# Shaping a minibinder against Cmr5

The target is Cmr5, a bacterial protein associated with the CRISPR type III-B/RAMP module: MKQMLEQKRAAHALRLVRLPAAQNRDWARKMATHINKTPIRILNNGLGQALAFLVADNGGARGDRRKESGVLYDHLTEWLCGEPDEAHPRRIYPAGDLLERLMEGDQAQYFRAQEEALALFVWLRKFADAYLKTEEQEGAR

The starting design is a helical minibinder of 89 residues: SSDEQEEFNEFLEEIKRLFKQSTNETQKRTLVLLFAAVLAIQGEGLVSLSPRERRRVRREIRRLIRQIRRNPGIDYSPRIRRLMREFLN

The predicted pose of the binder on its target:
Amino acid sequence: MKQMLEQKRAAHALRLVRLPAAQNRDWARKMATHINKTPIRILNNGLGQALAFLVADNGGARGDRRKESGVLYDHLTEWLCGEPDEAHPRRIYPAGDLLERLMEGDQAQYFRAQEEALALFVWLRKFADAYLKTEEQEGAR
Amino acid sequence: SSDEQEEFNEFLEEIKRLFKQSTNETQKRTLVLLFAAVLAIQGEGLVSLSPRERRRVRREIRRLIRQIRRNPGIDYSPRIRRLMREFLN
């Protein structure tokens, strides 16, 4: 049975907020902050600059040393880069690093990627509110 | 557009050219980070920076591009991170 596109966006977004790391209070708070600020940066300054802030915050860290910003960046890369498949039907760039692909791609690809990223962030914000901020709000004194 | 915006566009084109030509993984990673820094500064930093700060950041970017080109094995990431902290909000 085919899933609707929104169901696939929601599924992808859910995997991020359900990572085992989300059990860590600091990780959840920082990730929720990135999820909330990034779409604002996209709308104000474009996808490229929003990605640049994530790359800058992560500082080039790799593997187990990636910060919350790097994890979000990888999650966006997974959604937008690679061959389209059942779980990722709206991939726009070849496999590889998202910012590298933006550097190599054209304006039409860029605007499509921006629209798709914003559509994914609708779900990311909903799930961040449900799974990441609830602990902060309920546990904070 | 201002002469500053033109110069930033030139920085971005040169960084992309170096990235496409590079076969050194350290240089490639450094160039991606510098591209991100320059793009972020162009979009947000220039509006909030003083004329003196804008001159300084352009000099620092130009210097970094030159040094990365000449020294592909050196990891300039710490300097690029410092640049971003200083010139971005």
């Amino acid at each position: 049975m085919k899933q609707m596109l929104e169901q696939k966006r929601a599924a992808h977004a859910l995997r991020l907020v359900r990572l085992p790391a989300a059990q860590n209070r600091d990780w959840a708070r920082k990730m929720a902050t990135h999820i909330n600020k990034t779409p604002i940066r996209i709308l104000n300054n474009g996808l490229g600059q929003a990605l640049a802030f994530l790359v800058a915050d992560n500082g080039g860290a790799r593997g187990d040393r990636r910060k919350e910003s790097g994890v979000l960046y990888d999650h966006l890369t997974e959604w937008l880069c690679g061959e389209p498949d059942e779980a990722h039907p709206r991939r726009i760039y070849p496999a590889g690093d998202l910012l590298e692909r933006l550097m190599e791609g054209d304006q039409a690809q860029y605007f499509r990627a921006q629209e798709e990223a914003l559509a994914l962030f609708v779900w990311l914000r909903k799930f961040a509110d449900a799974y990441l901020k609830t602990e902060e709000q309920e546990g904070a004194r | 557009s201002s002469d500053e915006q033109e110069e930033f566009n030139e920085f971005l084109e040169e960084i992309k050219r170096l990235f496409k030509q590079s076969t050194n993984e350290t240089q490639k990673r450094t160039l991606v980070l510098l591209f991100a820094a320059v793009l972020a500064i162009q979009g947000e930093g220039l509006v909030s920076l003083s004329p003196r700060e804008r001159r300084r950041v352009r000099r620092e970017i130009r210097r970094l591009i030159r040094q990365i080109r000449r020294n592909p094995g050196i990891d300039y990431s710490p300097r690029i991170r410092r640049l971003m902290r200083e010139f971005l909000n």

The site is largely helical, with a glycine-rich loop at one edge. Binder helix 2 runs across it, placing Val32 on target Glu100, Phe35 on Met103, Ala36 on Ala52 and Val55, Leu39 on Gly48 and Gln49, and both Ala40 and Glu44 on Phe53. From binder helix 1, Phe19 meets target Glu100 and Met103. From helix 4, Met84 rests on target Ala56, while Arg81 hydrogen-bonds to the backbone of target Gly59.

Every structure and binding effect here is computed rather than measured. Each mutant carries replacements in the binder and is compared with its parent, the current lead, which at first is the starting design.

## Helix 2 and its surroundings

R29Y/E44Q scores below the starting design. On binder helix 2, Arg29 has no stable partner beforehand, whereas Glu44 lies against target Phe53. Both charges are removed, but the mutant cannot be placed reliably on the target, so the cause remains open.

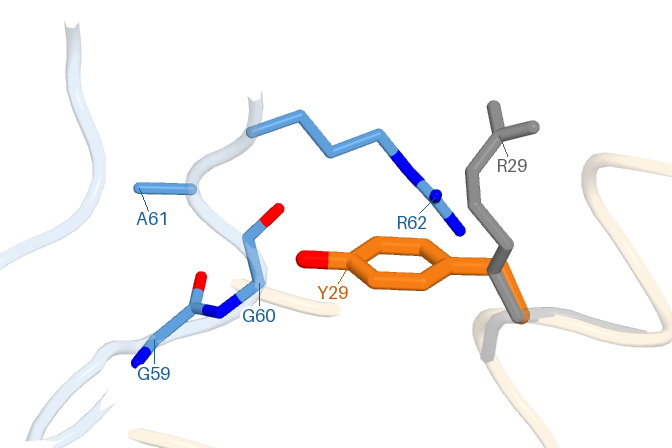
R29Y near target Gly60 and Arg62, overlaid on the earlier pose, with the old side chain gray, the new one orange and target residues blue. In every panel, a dashed line is a polar contact in that particular model; only those that persist from model to model count as bonds in the text.

A36Q/E44S is predicted to impair binding severely. Binder Ala36, in the middle of helix 2, fits its methyl group against target Ala52 and Val55, where glutamine may be too long and polar. Serine may also fall short of target Phe53, which binder Glu44 reaches. No dependable complex emerges to check either idea.

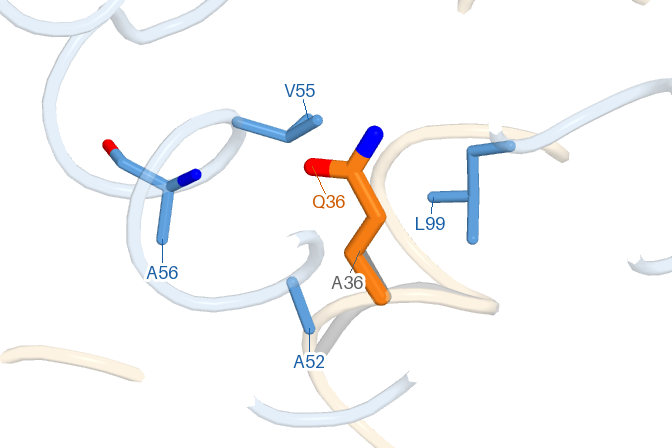
A36Q superimposed on the earlier pose, beside target Ala52, Val55, Ala56 and Leu99.

G43H/M84R is far inferior by the score, and its docking is uncertain. In the lead, binder Gly43 only grazes target Asn45 and Gln49, while binder Met84 covers target Ala56. Histidine adds a ring where there was no side chain, and arginine brings charge to a nonpolar contact. Either could be responsible.

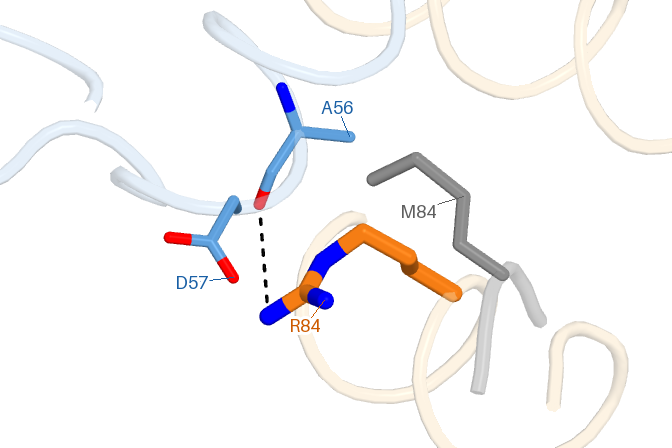
M84R beside target Ala56 and Asp57.

V32I/E44H is predicted to be damaging. Isoleucine enlarges binder Val32, which already touches target Glu100, and histidine replaces the binder acid lying on target Phe53. The new contacts cannot be read with confidence, and the starting design remains the lead.

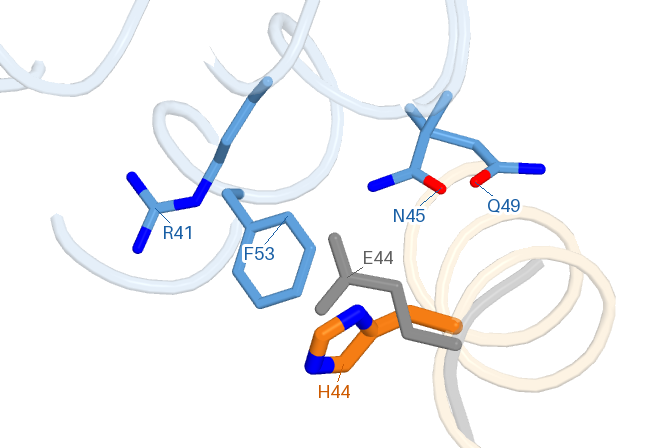
E44H laid onto the earlier pose, with target Arg41, Asn45, Gln49 and Phe53.

## Around target Phe53 and Ala56

S2D/A40Y scores above the starting design and becomes the current lead. Binder position 2, at the start of helix 1, makes no lasting target contact as either residue. Position 40 touches target Phe53 before and after, but now offers it an aromatic ring in place of a methyl group. Broader packing between the rings is the likely benefit, although this pair does not isolate it.

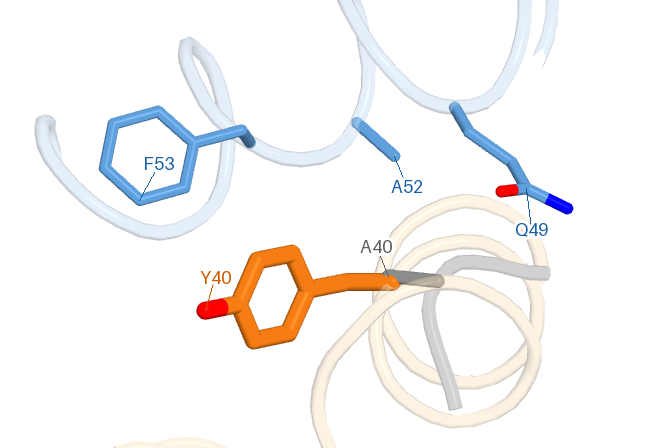
A40Y with target Gln49, Ala52 and Phe53.

L31P/L88F scores far below the new lead and yields no trustworthy pose. Binder Leu31 only brushes target Met103, but it lies within helix 2, where proline would be expected to interrupt backbone hydrogen bonding. In the binder's terminal loop, phenylalanine also alters the shape that Leu88 presents to target Ala56.

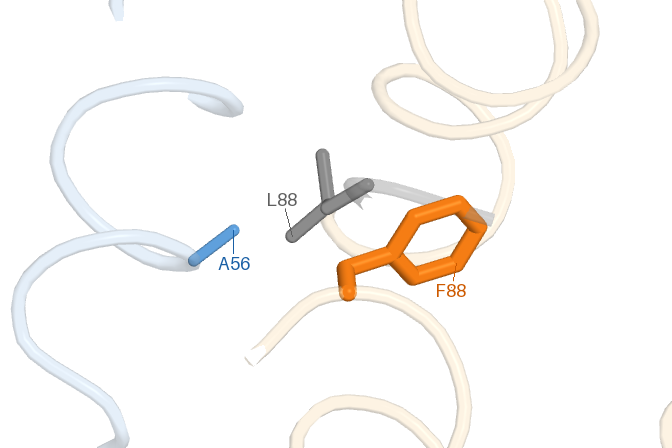
L88F next to target Ala56.

Y40A/I68V is inferior by the score. Binder Ala40 merely skims target Phe53 and Ala56, and neighbouring Leu39 loses its packing against target Gly48. Position 68, in binder helix 3, stays out of steady contact, so suspicion falls on the missing ring.

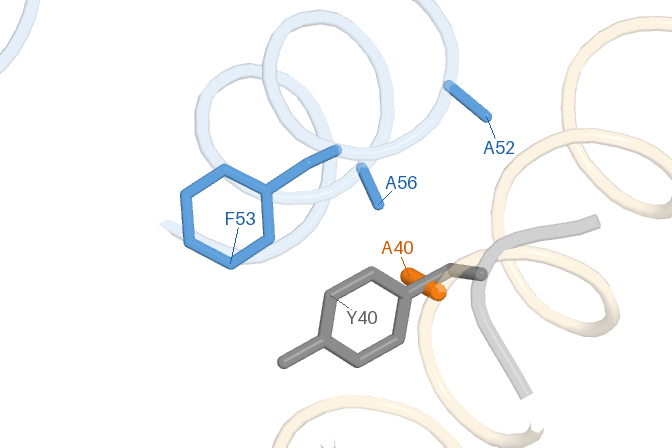
Y40A facing target Ala52, Phe53 and Ala56.

D3E/T26I/Y40A is predicted to impair binding. Binder positions 3 and 26, in helices 1 and 2, engage the target neither before nor after. Ala40 again trades packing on target Phi53-side surface for glancing contact. Seeing this loss with different companion replacements strengthens the case for binder Tyr40.

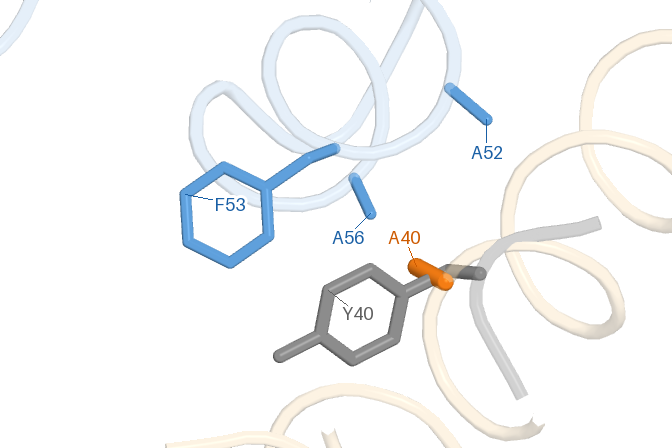
Target Ala52, Phe53 and Ala56 around the Y40A replacement.

## The surface around target Met103

L33M/F35V is predicted to be strongly damaging, and the complex is left undefined. In the lead's helix 2, Phe35 lies on target Leu99 and Met103, while Leu33 has only marginal contact with target Val55 and Gly60. Valine probably cannot span that hydrophobic patch as a ring does, and its branching suits helices less well. A cost from the methionine cannot be excluded.

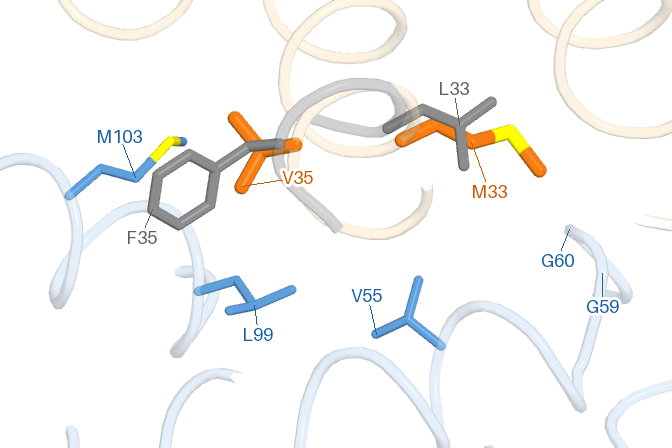
L33M/F35V with target Val55, Gly60, Leu99 and Met103.

F19Y/T26I/Y40A scores below the current lead. Binder Tyr19 keeps the phenylalanine's packing on target Glu100, Met103 and Glu104 and adds hydrogen bonds to both glutamates. Binder position 26 remains unengaged, and Ala40 rests on target Ala52 instead of Phe53. The new bonds apparently fail to repay the loss of the ring at position 40, but the effect of F19Y alone is unknown.

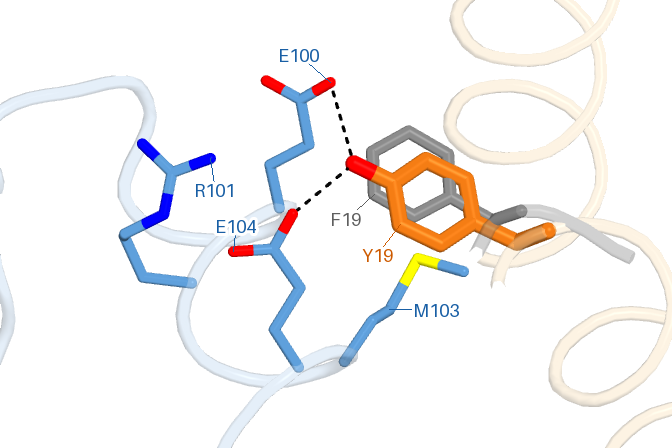
F19Y beside target Glu100, Met103 and Glu104.

## The rim of the interface

With R81Q/L88A, the design is inferior by the score. Binder Arg81 hardly reaches target Gly59 in this lead, whereas Gln81 packs there and hydrogen-bonds to its backbone. Meanwhile, shortening binder Leu88 removes its contact with target Ala56. The lost nonpolar packing plausibly outweighs a hydrogen bond that must compete with water.

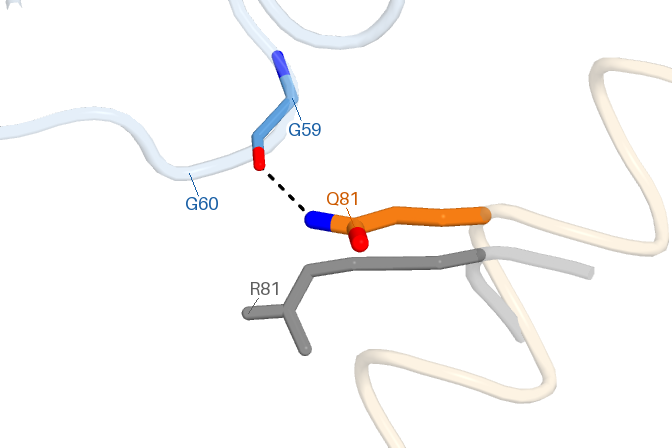
R81Q at target Gly59 and Gly60.

I15L/Q42R scores far below the lead, with no reliable placement. Both original contacts are faint: Ile15 in binder helix 1 with target Met103, and Gln42 in helix 2 with target Gln49. A longer, charged arginine is the greater chemical change, but such light contacts do not explain so large a drop.

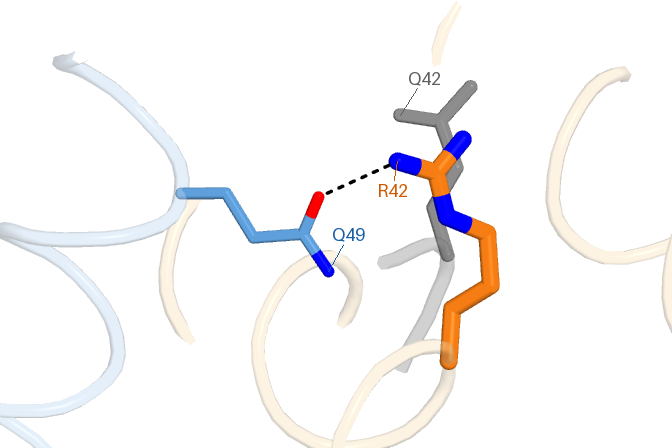
Q42R near target Gln49.

K28R/L88K is predicted to improve binding, and both replacements are carried forward. On binder helix 2, Lys28 has no steady partner, but Arg28 forms salt bridges with target Glu100 and Glu104, perhaps helped by its longer reach and broad guanidinium group. Binder Lys88 keeps the leucine's contact with target Ala56, packs against Asp57 and hydrogen-bonds to that residue's backbone, despite the like charge of target Lys67 nearby. Binder Tyr40 also gains contact with target Ala52. Either replacement, or both, could supply the gain.

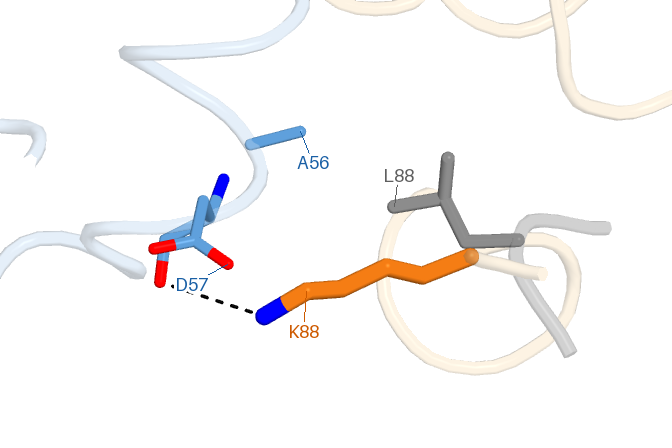
L88K with target Ala56 and Asp57.

## The central face and its flanks

R28Y/Y40F/K88R is far inferior by the score, and its binding geometry is unresolved. Tyrosine cannot reproduce the salt bridges from binder Arg28 to target Glu100 and Glu104, which is a likely cost. However, the binder ring on target Ala52, Phe53 and Ala56 also loses its hydroxyl, and arginine may fit target Ala56 and Asp57 differently from lysine. The result does not establish that the hydroxyl is needed.

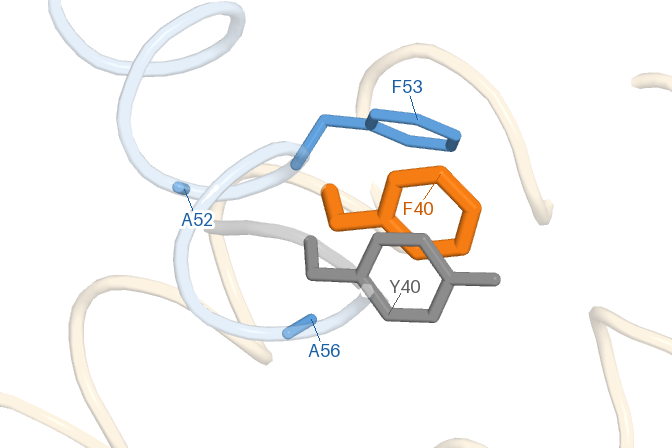
Y40F against target Ala52, Phe53 and Ala56.

For I15M/L31M/R81E, the prediction is severely impaired binding, without a credible pose. Flexible methionines replace binder Ile15 and Leu31, both at the fringe of target Met103. Binder Arg81, which lies against target Gly59 in this lead, has its charge reversed. An acid might be unwelcome near the loop's carbonyl oxygens, or the methionines might disturb the binder's own packing.

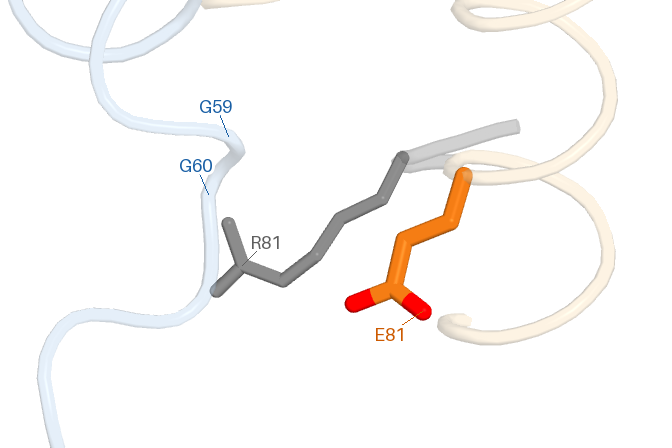
R81E beside target Gly59 and Gly60.

K16M/V32K/A36D is predicted to be highly damaging, and no clear docking results. Binder Lys16, on helix 1, scarcely meets target Met103, but Val32 sits on target Glu100 and Met103, and Ala36 on target Ala52 and Val55. Burying charges at these two close contacts probably costs too much lost hydration. Both larger, polar residues tried at position 36 thus accompany steep declines.

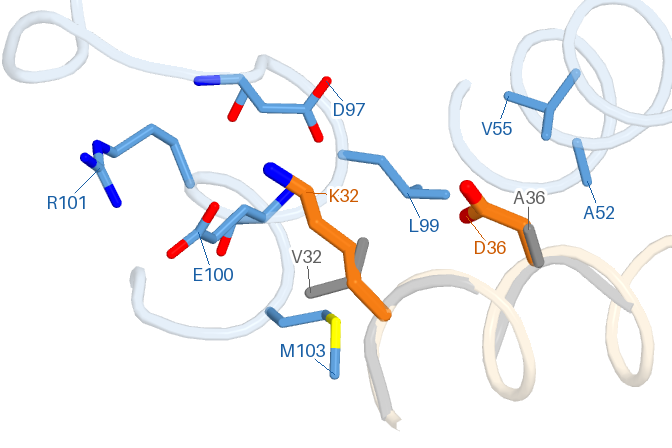
V32K/A36D overlaid on the earlier pose, with target Ala52, Val55, Glu100 and Met103.

## Charges along helix 2

I15L/R29E/R58K is superior by the score and becomes the current lead. Where binder Arg29 had no stable contact, Glu29 forms a salt bridge with target Arg62, although it also approaches the like-charged target Glu100. Binder Val32 gains packing on target Arg62, and binder Leu33 on target Gly60. Binder Leu15 still only grazes target Met103, and position 58 in helix 3 remains unengaged, so the charge reversal is the most plausible contributor. The presence of I15L here also suggests that Q42R caused the trouble in their earlier pairing.

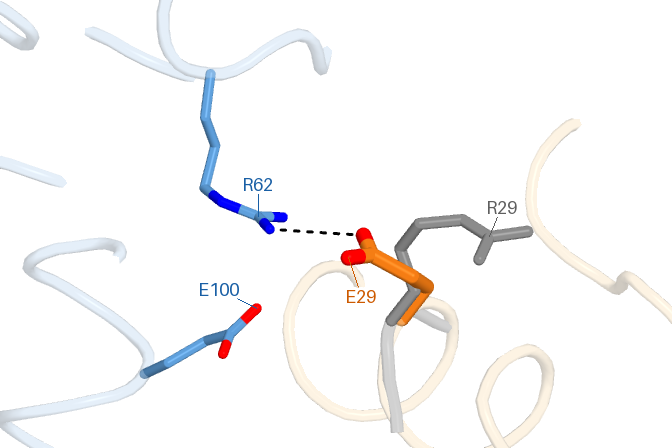
R29E with target Arg62 and Glu100.

R28K/E29R/E44Q scores far below this lead. The salt bridges from binder Arg28, Glu29 and Glu44 to target Glu104, Arg62 and Arg41, respectively, all disappear. Binder Gln44 barely reaches target Arg41 and no longer lies on Phe53. Packing is also lost from binder Val32, Leu33 and Tyr40 to target Arg62, Gly60 and Ala52. The charge pairs seem to help seat the whole helix, though their separate shares are unknown.

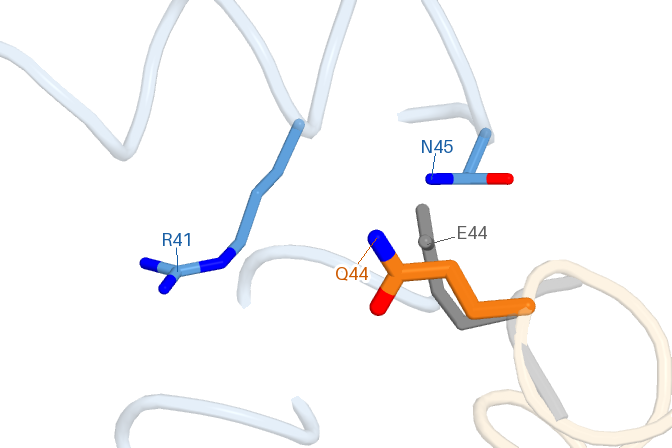
E44Q near target Arg41 and Asn45, with the old binder laid onto the new pose.

## The whole interface

The best design carries S2D/I15L/K28R/R29E/A40Y/R58K/L88K. It scores far above the starting design, and its interface is predicted with confidence.

Its sequence is: SDDEQEEFNEFLEELKRLFKQSTNETQRETLVLLFAAVLYIQGEGLVSLSPRERRRVKREIRRLIRQIRRNPGIDYSPRIRRLMREFKN

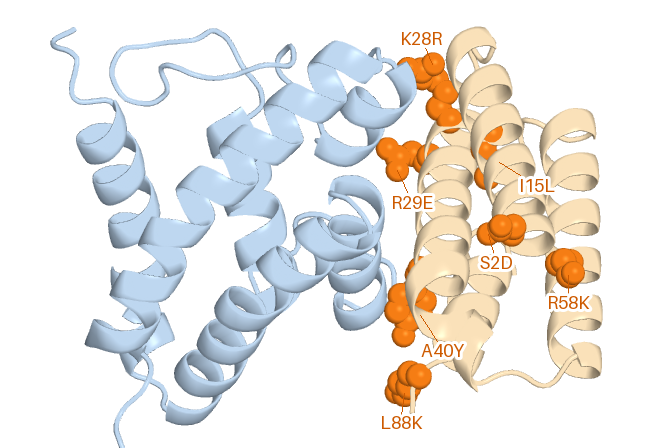
The final complex, with the target pale blue, the binder pale orange and side chains that differ from the start as orange spheres.

Against Cmr5, the predictions favor a largely nonpolar face on binder helix 2. The best-supported preference is a large aromatic residue at position 40, here tyrosine, covering target Ala52, Phe53 and Ala56. Binder Phe19, Val32 and Phe35 supply hydrophobic packing around target Met103, Leu39 covers target Gly48, Gln49 and Ala52, and Met84 covers target Val55 and Ala56.

Around that face, they favor complementary polar groups: binder Arg28 for target Glu104, Glu29 for target Arg62, Glu44 for target Arg41, and Gln42 for a hydrogen bond to target Gln49. Leucine and lysine are both accommodated at binder position 88, although the lysine's backbone hydrogen bond does not persist in the final design.

The predictions disfavor mutants that shrink the binder's rings at 35 or 40, put charge or polar bulk at 32, 36 or 84, remove the acid at 44, or place proline within helix 2. Because every mutant combines replacements, these preferences are inferences. Together they favor keeping close packing intact and adding matched charges at its edges.